The starting design was a helical minibinder of 63 residues, modelled with its first and third helices against a patch, made mostly of loops, on a glutathione-specific gamma-glutamylcyclotransferase from Gammaproteobacteria. Every structure here was predicted, and every binding outcome was inferred from those predictions, with nothing measured.

Target sequence: MKWIFSYGSLIWRPAIPYIKRRKASLSGWSRRFWQLSSDHRGTLVSPGRVVTLVRDRSSQCVGVAFGIADRDWDEVKNNLDYREKNGYKRHLVQIAFENKGSTTALTYIAGPENPSYSPFSGLSRDIVNQVLRAVGPSGTNLQYLSSLNESLREMGTEDHEVSSLLEAVLELKGAS

Starting binder sequence: SREEQFRQLMKRIAKLFVRLLEQVAKATGSKNLEEAKKKITSEVLRRFLKMVEWQLRQFLDSQ

The two are predicted to dock like this:
Amino acid sequence: MKWIFSYGSLIWRPAIPYIKRRKASLSGWSRRFWQLSSDHRGTLVSPGRVVTLVRDRSSQCVGVAFGIADRDWDEVKNNLDYREKNGYKRHLVQIAFENKGSTTALTYIAGPENPSYSPFSGLSRDIVNQVLRAVGPSGTNLQYLSSLNESLREMGTEDHEVSSLLEAVLELKGAS
Amino acid sequence: SREEQFRQLMKRIAKLFVRLLEQVAKATGSKNLEEAKKKITSEVLRRFLKMVEWQLRQFLDSQ
């Protein structure tokens, strides 16, 4: 059995043949909405924002580890490697489970070399409006953000990067 | 083969450009792709070209 660590959409839409699903944490990384989405949650004309991981020694990222049967691993890896055409690179990381124990897991991270990497500091009006207005084939950027926040809360976790952006976007939506 | 891999890359880039034109047409209310092509902004074109450059670099690095 091999492990995939998900910090994004796989949490509520896994679409992979897993045999185990466990809450897990990854130390030294934080979730950031620094990846532009031009294919799922936005368009090239009006891109959305989805998550990547950014190195942050004092942080941890809570997500889901999916246990994959060895016979399914090559198929799952090939399916997820298709995502690298959007600039996510494979990383082997150490994850910790809630009830003690750790393992190596595969995860996908978009870094500064990615053409859609778009860091920001602070929640400007432009950033909040970008997220509020973006829509793609997989639905609205707000739906992505809401689903991620809900999934984390259902696991007993709050990620301030997620909740503060969601709060700001909902405030802007309510004001219009 | 290397040639086949490059041909598949070119097909993928061509499909991405058609998708871009369709997105611009929808966003600007253009009636056809020719009209939409005239309305591609510099920023949208820059994003597309960054994606193309990245795809080419990945191909070259895999050799």

Much of the interface gathered around the target loop running from Thr43 to Pro47. From the binder's first helix, Leu20 lay against Leu44 and Gln23 against Thr43; from its third, Val44 met Val45 and Arg47 met Pro47. Gln23 and Arg47 both hydrogen-bonded to the backbone of target Leu44. Farther along, binder Trp54 rested on target Lys85, Gly87 and Pro115, and binder Gln58 formed a hydrogen bond with target Lys89.

The first step combined Q55D and Q58E, and predicted affinity fell. Binder Gln55 had grazed target Lys85, while Gln58 had bonded to Lys89. Acids might seem natural partners for those lysines, but the variant could not be placed reliably, leaving no evidence of salt bridges. The starting design remained the running best.

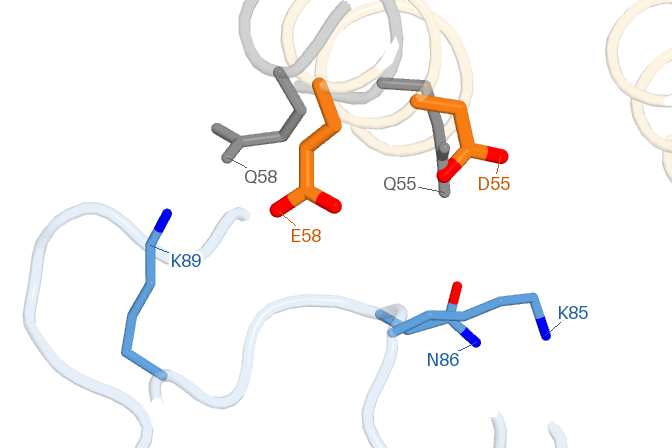
Q55D and Q58E near target Lys85, Asn86 and Lys89, with old side chains in gray, new ones in orange and target residues in blue. Dashes in these pictures mark polar contacts in a single prediction; the text goes by what most predictions agree on, which may be fewer bonds.

R19H, L20K and A27N came next, ranked lower and were set aside. Binder Arg19 had lightly touched target Ser38 and Asp39, and Ala27 had brushed target Val45. No dependable binding geometry emerged. Putting a charged lysine where Leu20 had met the target's nonpolar Leu44 was a plausible cost, although the three changes could not be separated.

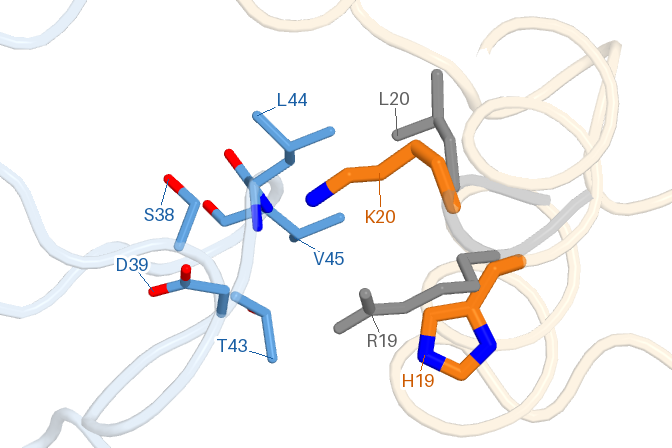
R19H and L20K, overlaid on the earlier pose, beside target Ser38, Asp39 and Leu44.

With R12Y and W54Y, computed binding stayed about level. The pair removed a positive binder charge near target Lys85 and put a smaller aromatic ring in place of Trp54. A gain might have offset a loss, but the variant's placement was too uncertain to tell, and neither change was kept.

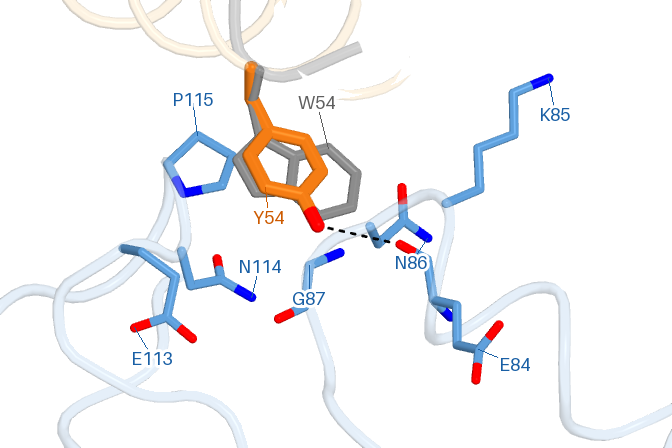
W54Y among target residues including Lys85, Gly87 and Pro115.

The single change M51I raised predicted affinity sharply. The binder's methionine had leaned on target Leu44, whereas the isoleucine lay against target Pro115, which Trp54 also contacted. Isoleucine is branched and less flexible, so it may have offered the proline ring a firmer nonpolar surface with less freedom to lose on binding. This variant became the running best.

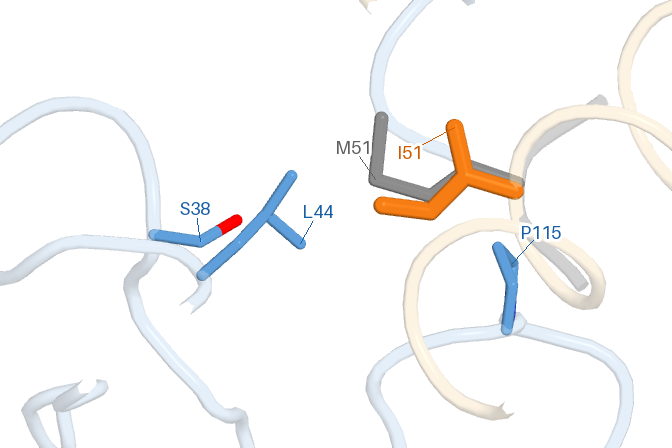
M51I with target Ser38, Leu44 and Pro115.

For Q23M, the predicted effect was strongly negative. The binder's glutamine had both rested on target Thr43 and bonded to the Leu44 backbone. Methionine has similar reach but is a poor hydrogen-bonding partner, which may explain why no convincing arrangement of the complex was found. Gln23 stayed.

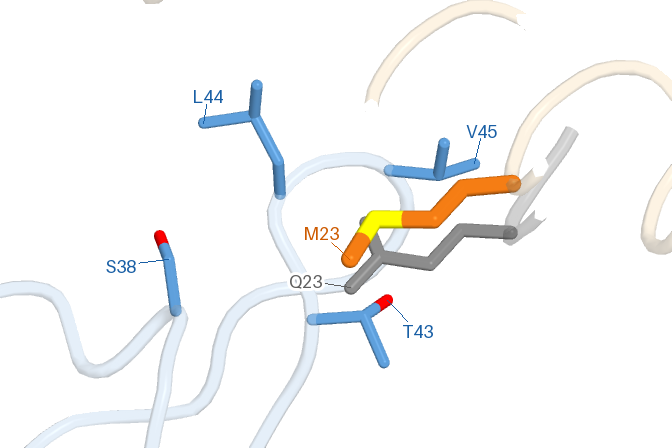
Q23M beside target Thr43, Leu44 and Val45.

Pairing L20I with V44A sent computed binding down. Binder Ile20 still met target Leu44, but Ala44 only skimmed the loop where valine had sat against Val45. New contacts, from binder Gln23 to target Val45 and from binder Arg47 to target Leu44, apparently did not compensate. Either the altered branching or the lost bulk could have been responsible, and the pair was dropped.

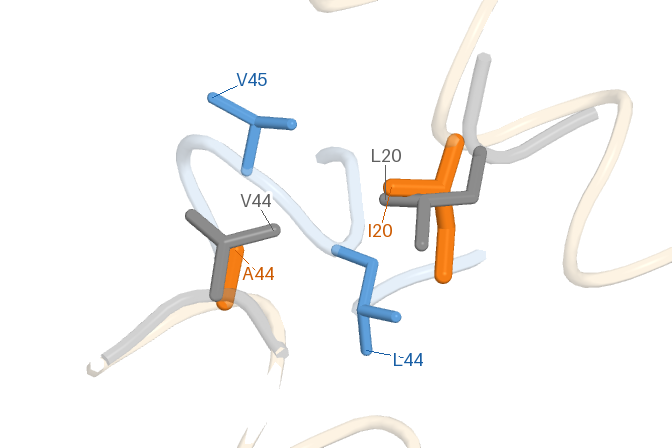
L20I and V44A facing target Leu44 and Val45.

The step combining L20V, V24F and K50E ranked far lower than the running best. It shortened the binder side chain on target Leu44, put a large ring where Val24 had grazed target Val45, and reversed a charge near target Pro115. Any of these could have disturbed the fit, and the model gave no trustworthy placement from which to choose.

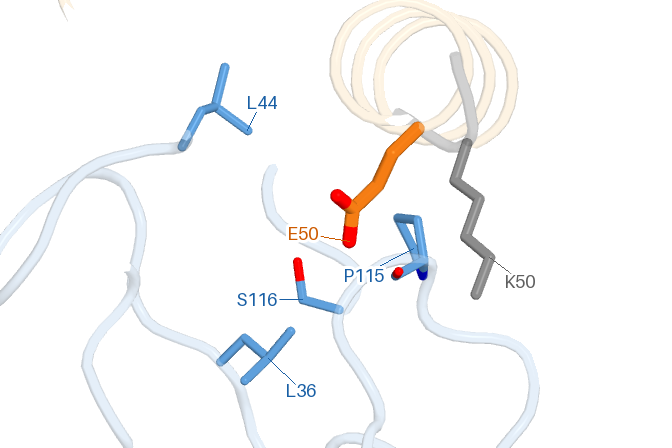
K50E, superimposed on the earlier pose, near target Leu36, Leu44 and Pro115.

L20R with Q23E was expected to hurt badly and was not retained. Both binder positions had faced the target's Thr43 and Leu44, and with both charged the binding mode became uncertain. Arginine probably made a poor substitute in a leucine-to-leucine contact, though its share of the loss was not isolated.

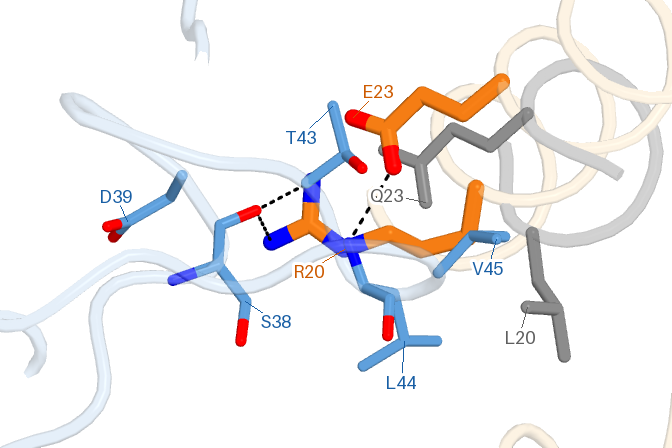
L20R and Q23E next to target Asp39, Thr43 and Leu44.

When Q23D and F48A were made together, predicted affinity rose. Binder Asp23 preserved the contact with target Thr43 and the hydrogen bond to the Leu44 backbone, while Ala48, like the phenylalanine before it, only brushed Leu44. Elsewhere, binder Arg19 settled against target Asp39 and binder Ala27 against target Val45. A shorter hydrogen-bond acceptor may have drawn the first helix closer, or removing the ring may have made room. Both changes entered the running best.

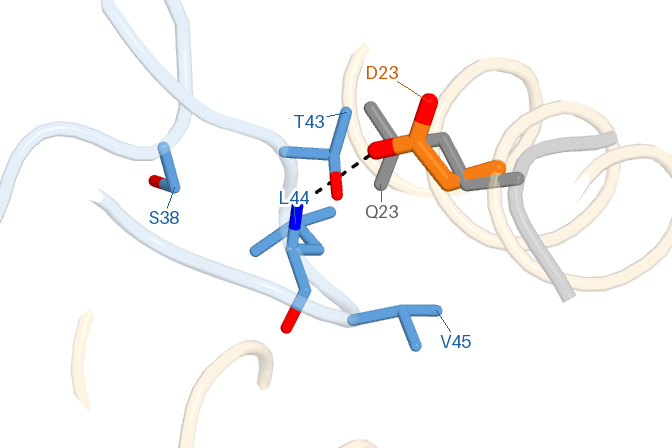
Q23D with target Ser38, Thr43, Leu44 and Val45.

Computed binding dropped steeply with V44L. The binder's new leucine still touched target Val45, as valine had, while binder Lys50 lost a contact it had by then made with target Pro115. The larger side chain may have held the third helix away from its earlier seat. Valine was retained.

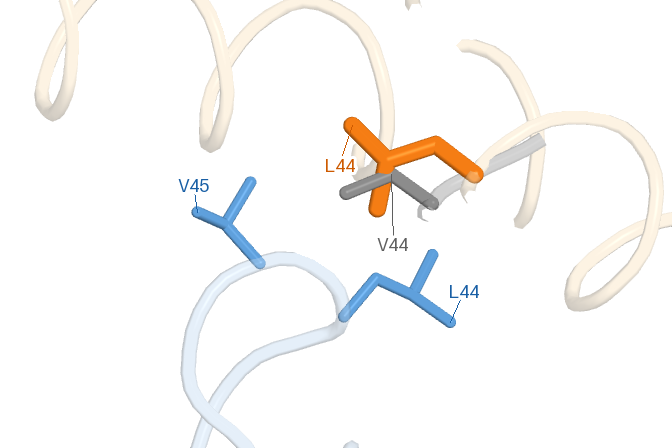
V44L opposite target Leu44 and Val45.

L20W and D23M together had a large negative predicted effect and were discarded. Tryptophan brought much more bulk to the binder position facing target Leu44, and methionine removed the carboxylate that had bonded to that residue's backbone. The complex was poorly defined, but the result agreed with the earlier methionine at position 23.

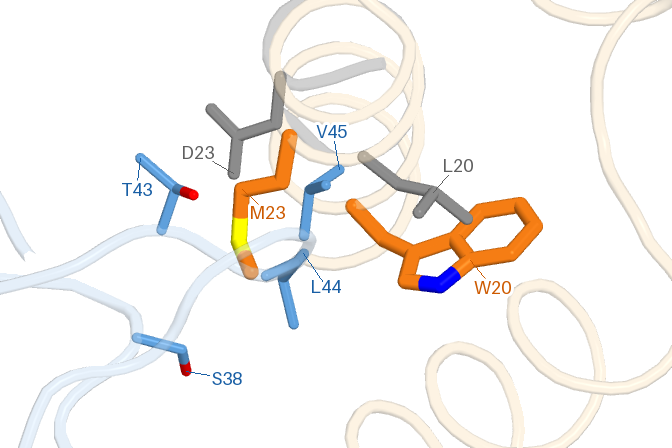
L20W and D23M, laid over the earlier pose, around target Thr43, Leu44 and Val45.

After V24M, A27M and K50A, predicted affinity fell far below that of the running best. Binder Val24 and Ala27 had both been resting on target Val45, and Lys50 on target Pro115. Two long methionines could have crowded Val45, although without a reliable structure that remained a conjecture.

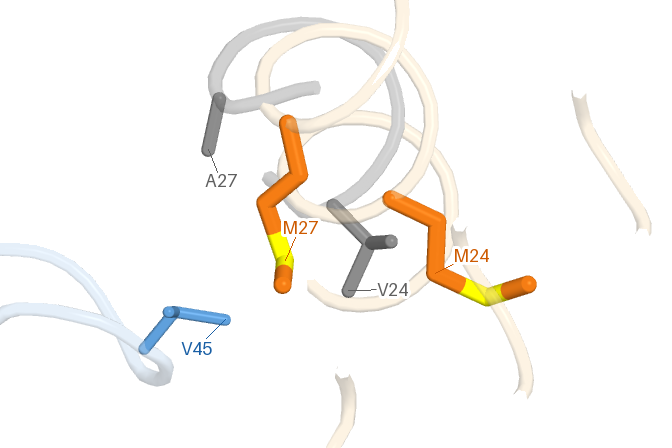
V24M and A27M near target Val45.

The variant carrying V24I and V44Q ranked much lower and was left behind. Binder Gln44 exchanged valine's nonpolar contact with target Val45 for a hydrogen bond to its backbone, and Ile24 scarcely reached Val45. Binder Arg19 and Ala27 also lost their contacts with target Asp39 and Val45. Added bulk seemed to have eased the first helix off the target, at a cost that the new bond did not repay.

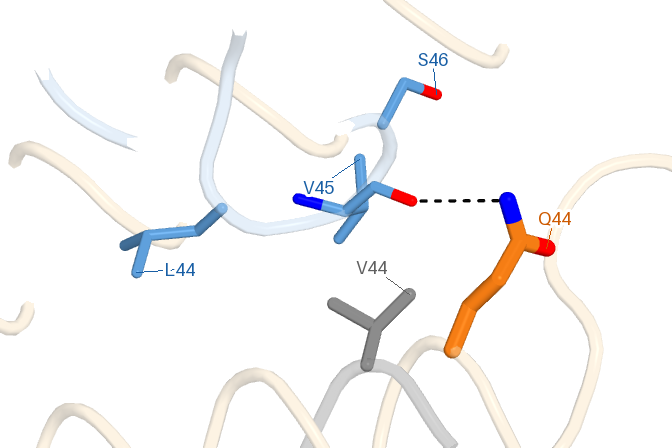
V44Q alongside target Leu44, Val45 and Ser46.

The combination of R19K, V24T and V44A was expected to help, and it became the running best. Binder Lys19 kept arginine's contact with target Asp39, reached Leu44 and hydrogen-bonded to the Ser38 backbone. Binder Thr24 touched target Val45 only lightly, Ala44 sat against it, and Lys50 let go of target Pro115. The lysine's amine suited a site offering a backbone carbonyl and a nearby acid, but the credit belonged to the group. V44A had earlier been part of a lower-ranking pair, so its own contribution remained open.

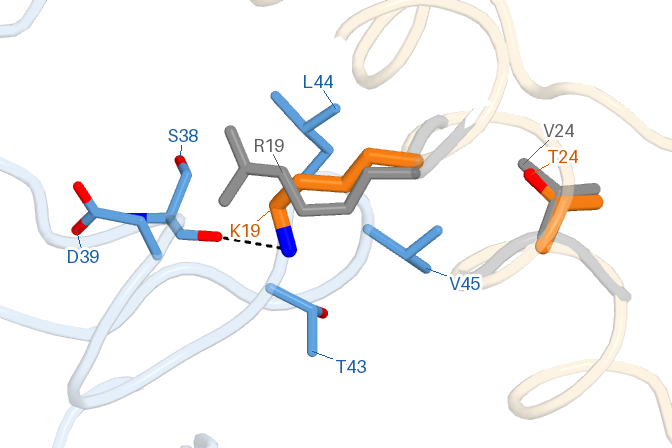
R19K and V24T with target Ser38, Asp39, Leu44 and Val45.

On its own, Q58E lowered computed binding. Binder Gln58 by now only grazed target Lys89, and glutamate found no lasting partner on the target. The nearby opposite charge thus yielded no stable salt bridge, though so small a difference in contacts did not fully explain the loss. Glutamine stayed.

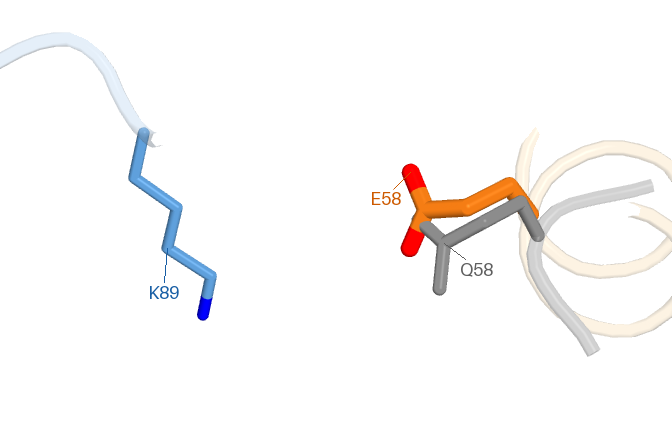
Q58E and target Lys89.

K19S, R47W and W54G, made in one step, ranked far below the running best. Binder Lys19 and Arg47 had bonded to the target backbone at Ser38 and Leu44, and Trp54 had covered target Lys85, Asn86, Gly87 and Pro115. Replacing them all probably stripped support from across the interface, and no clear docking arrangement remained.

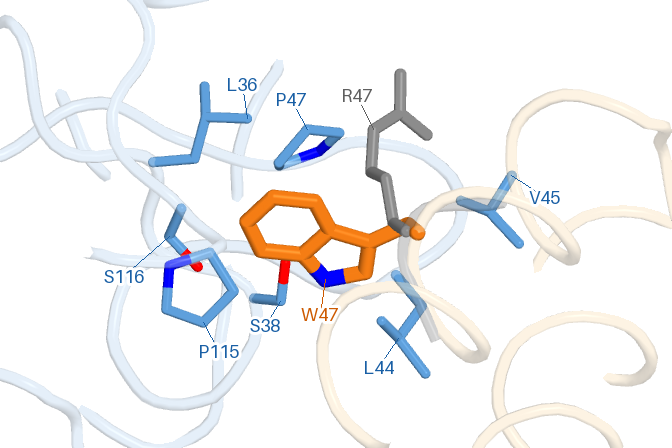
R47W, mapped onto the earlier pose, amid target Leu44, Val45, Pro47 and Pro115.

The predicted effect of D23N with Q58S was heavily negative, and neither was adopted. Asparagine matches aspartate in size but lacks its charge, so it may have been a weaker acceptor for the backbone of target Leu44. Binder Gln58 had made little contact, which cast suspicion on position 23, but the paired changes and uncertain placement prevented a firm assignment.

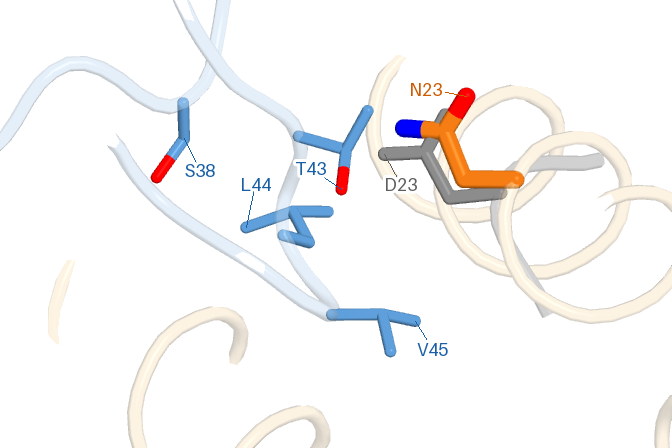
D23N, overlaid on the earlier pose, beside target Thr43, Leu44 and Val45.

K26A left predicted affinity essentially unchanged. Neither lysine nor alanine at this position on the binder's first helix made a persistent contact with the target, which fitted the neutral result. The change was not carried forward.

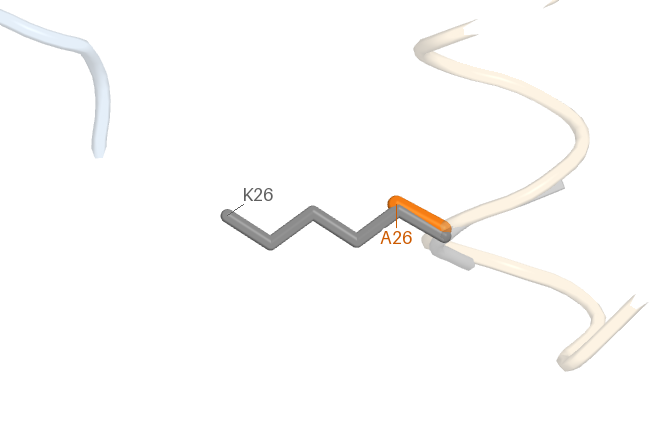
K26A on the binder, with no target residue close enough to be drawn.

The best design overall therefore carried R19K, Q23D, V24T, V44A, F48A and M51I. It ranked far higher than the start, and its interface was predicted with confidence.

Final binder sequence: SREEQFRQLMKRIAKLFVKLLEDTAKATGSKNLEEAKKKITSEALRRALKIVEWQLRQFLDSQ

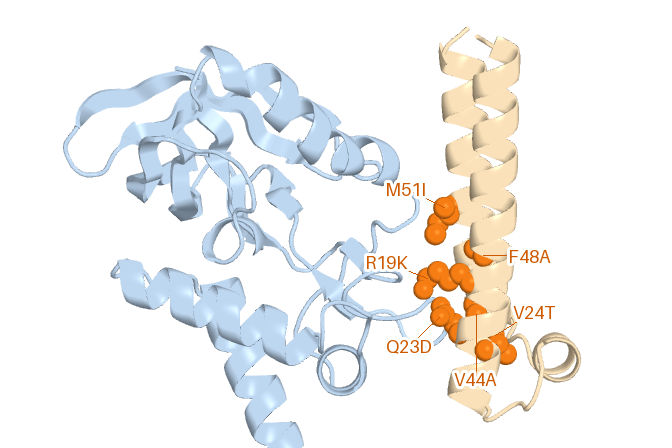
The whole final complex, with the target in pale blue, the binder in pale orange and side chains that differ from the start as orange spheres.

The predictions favored a binder that fitted closely around target Leu44 and Val45 while hydrogen-bonding to the nearby backbone. On the binder, that meant a short acceptor, aspartate, at 23 and long donors, lysine and arginine, at 19 and 47. Nonpolar contact came from Leu20 and from small alanines at 27, 44 and 48. At the neighbouring patch, binder Ile51, the only gain traced to a single change, supplied a branched surface for target Pro115, while the broad ring of binder Trp54 spanned that proline and target Lys85 to Gly87.

The predictions disfavored methionine at binder position 23, leucine at 44 and glutamate at 58, each tested alone. Grouped changes also argued, less directly, against replacing binder Leu20, enlarging positions 24 and 27, or giving up Lys19, Arg47 and Trp54 together. Around target Val45 in particular, compact side chains fared better in the models than added bulk.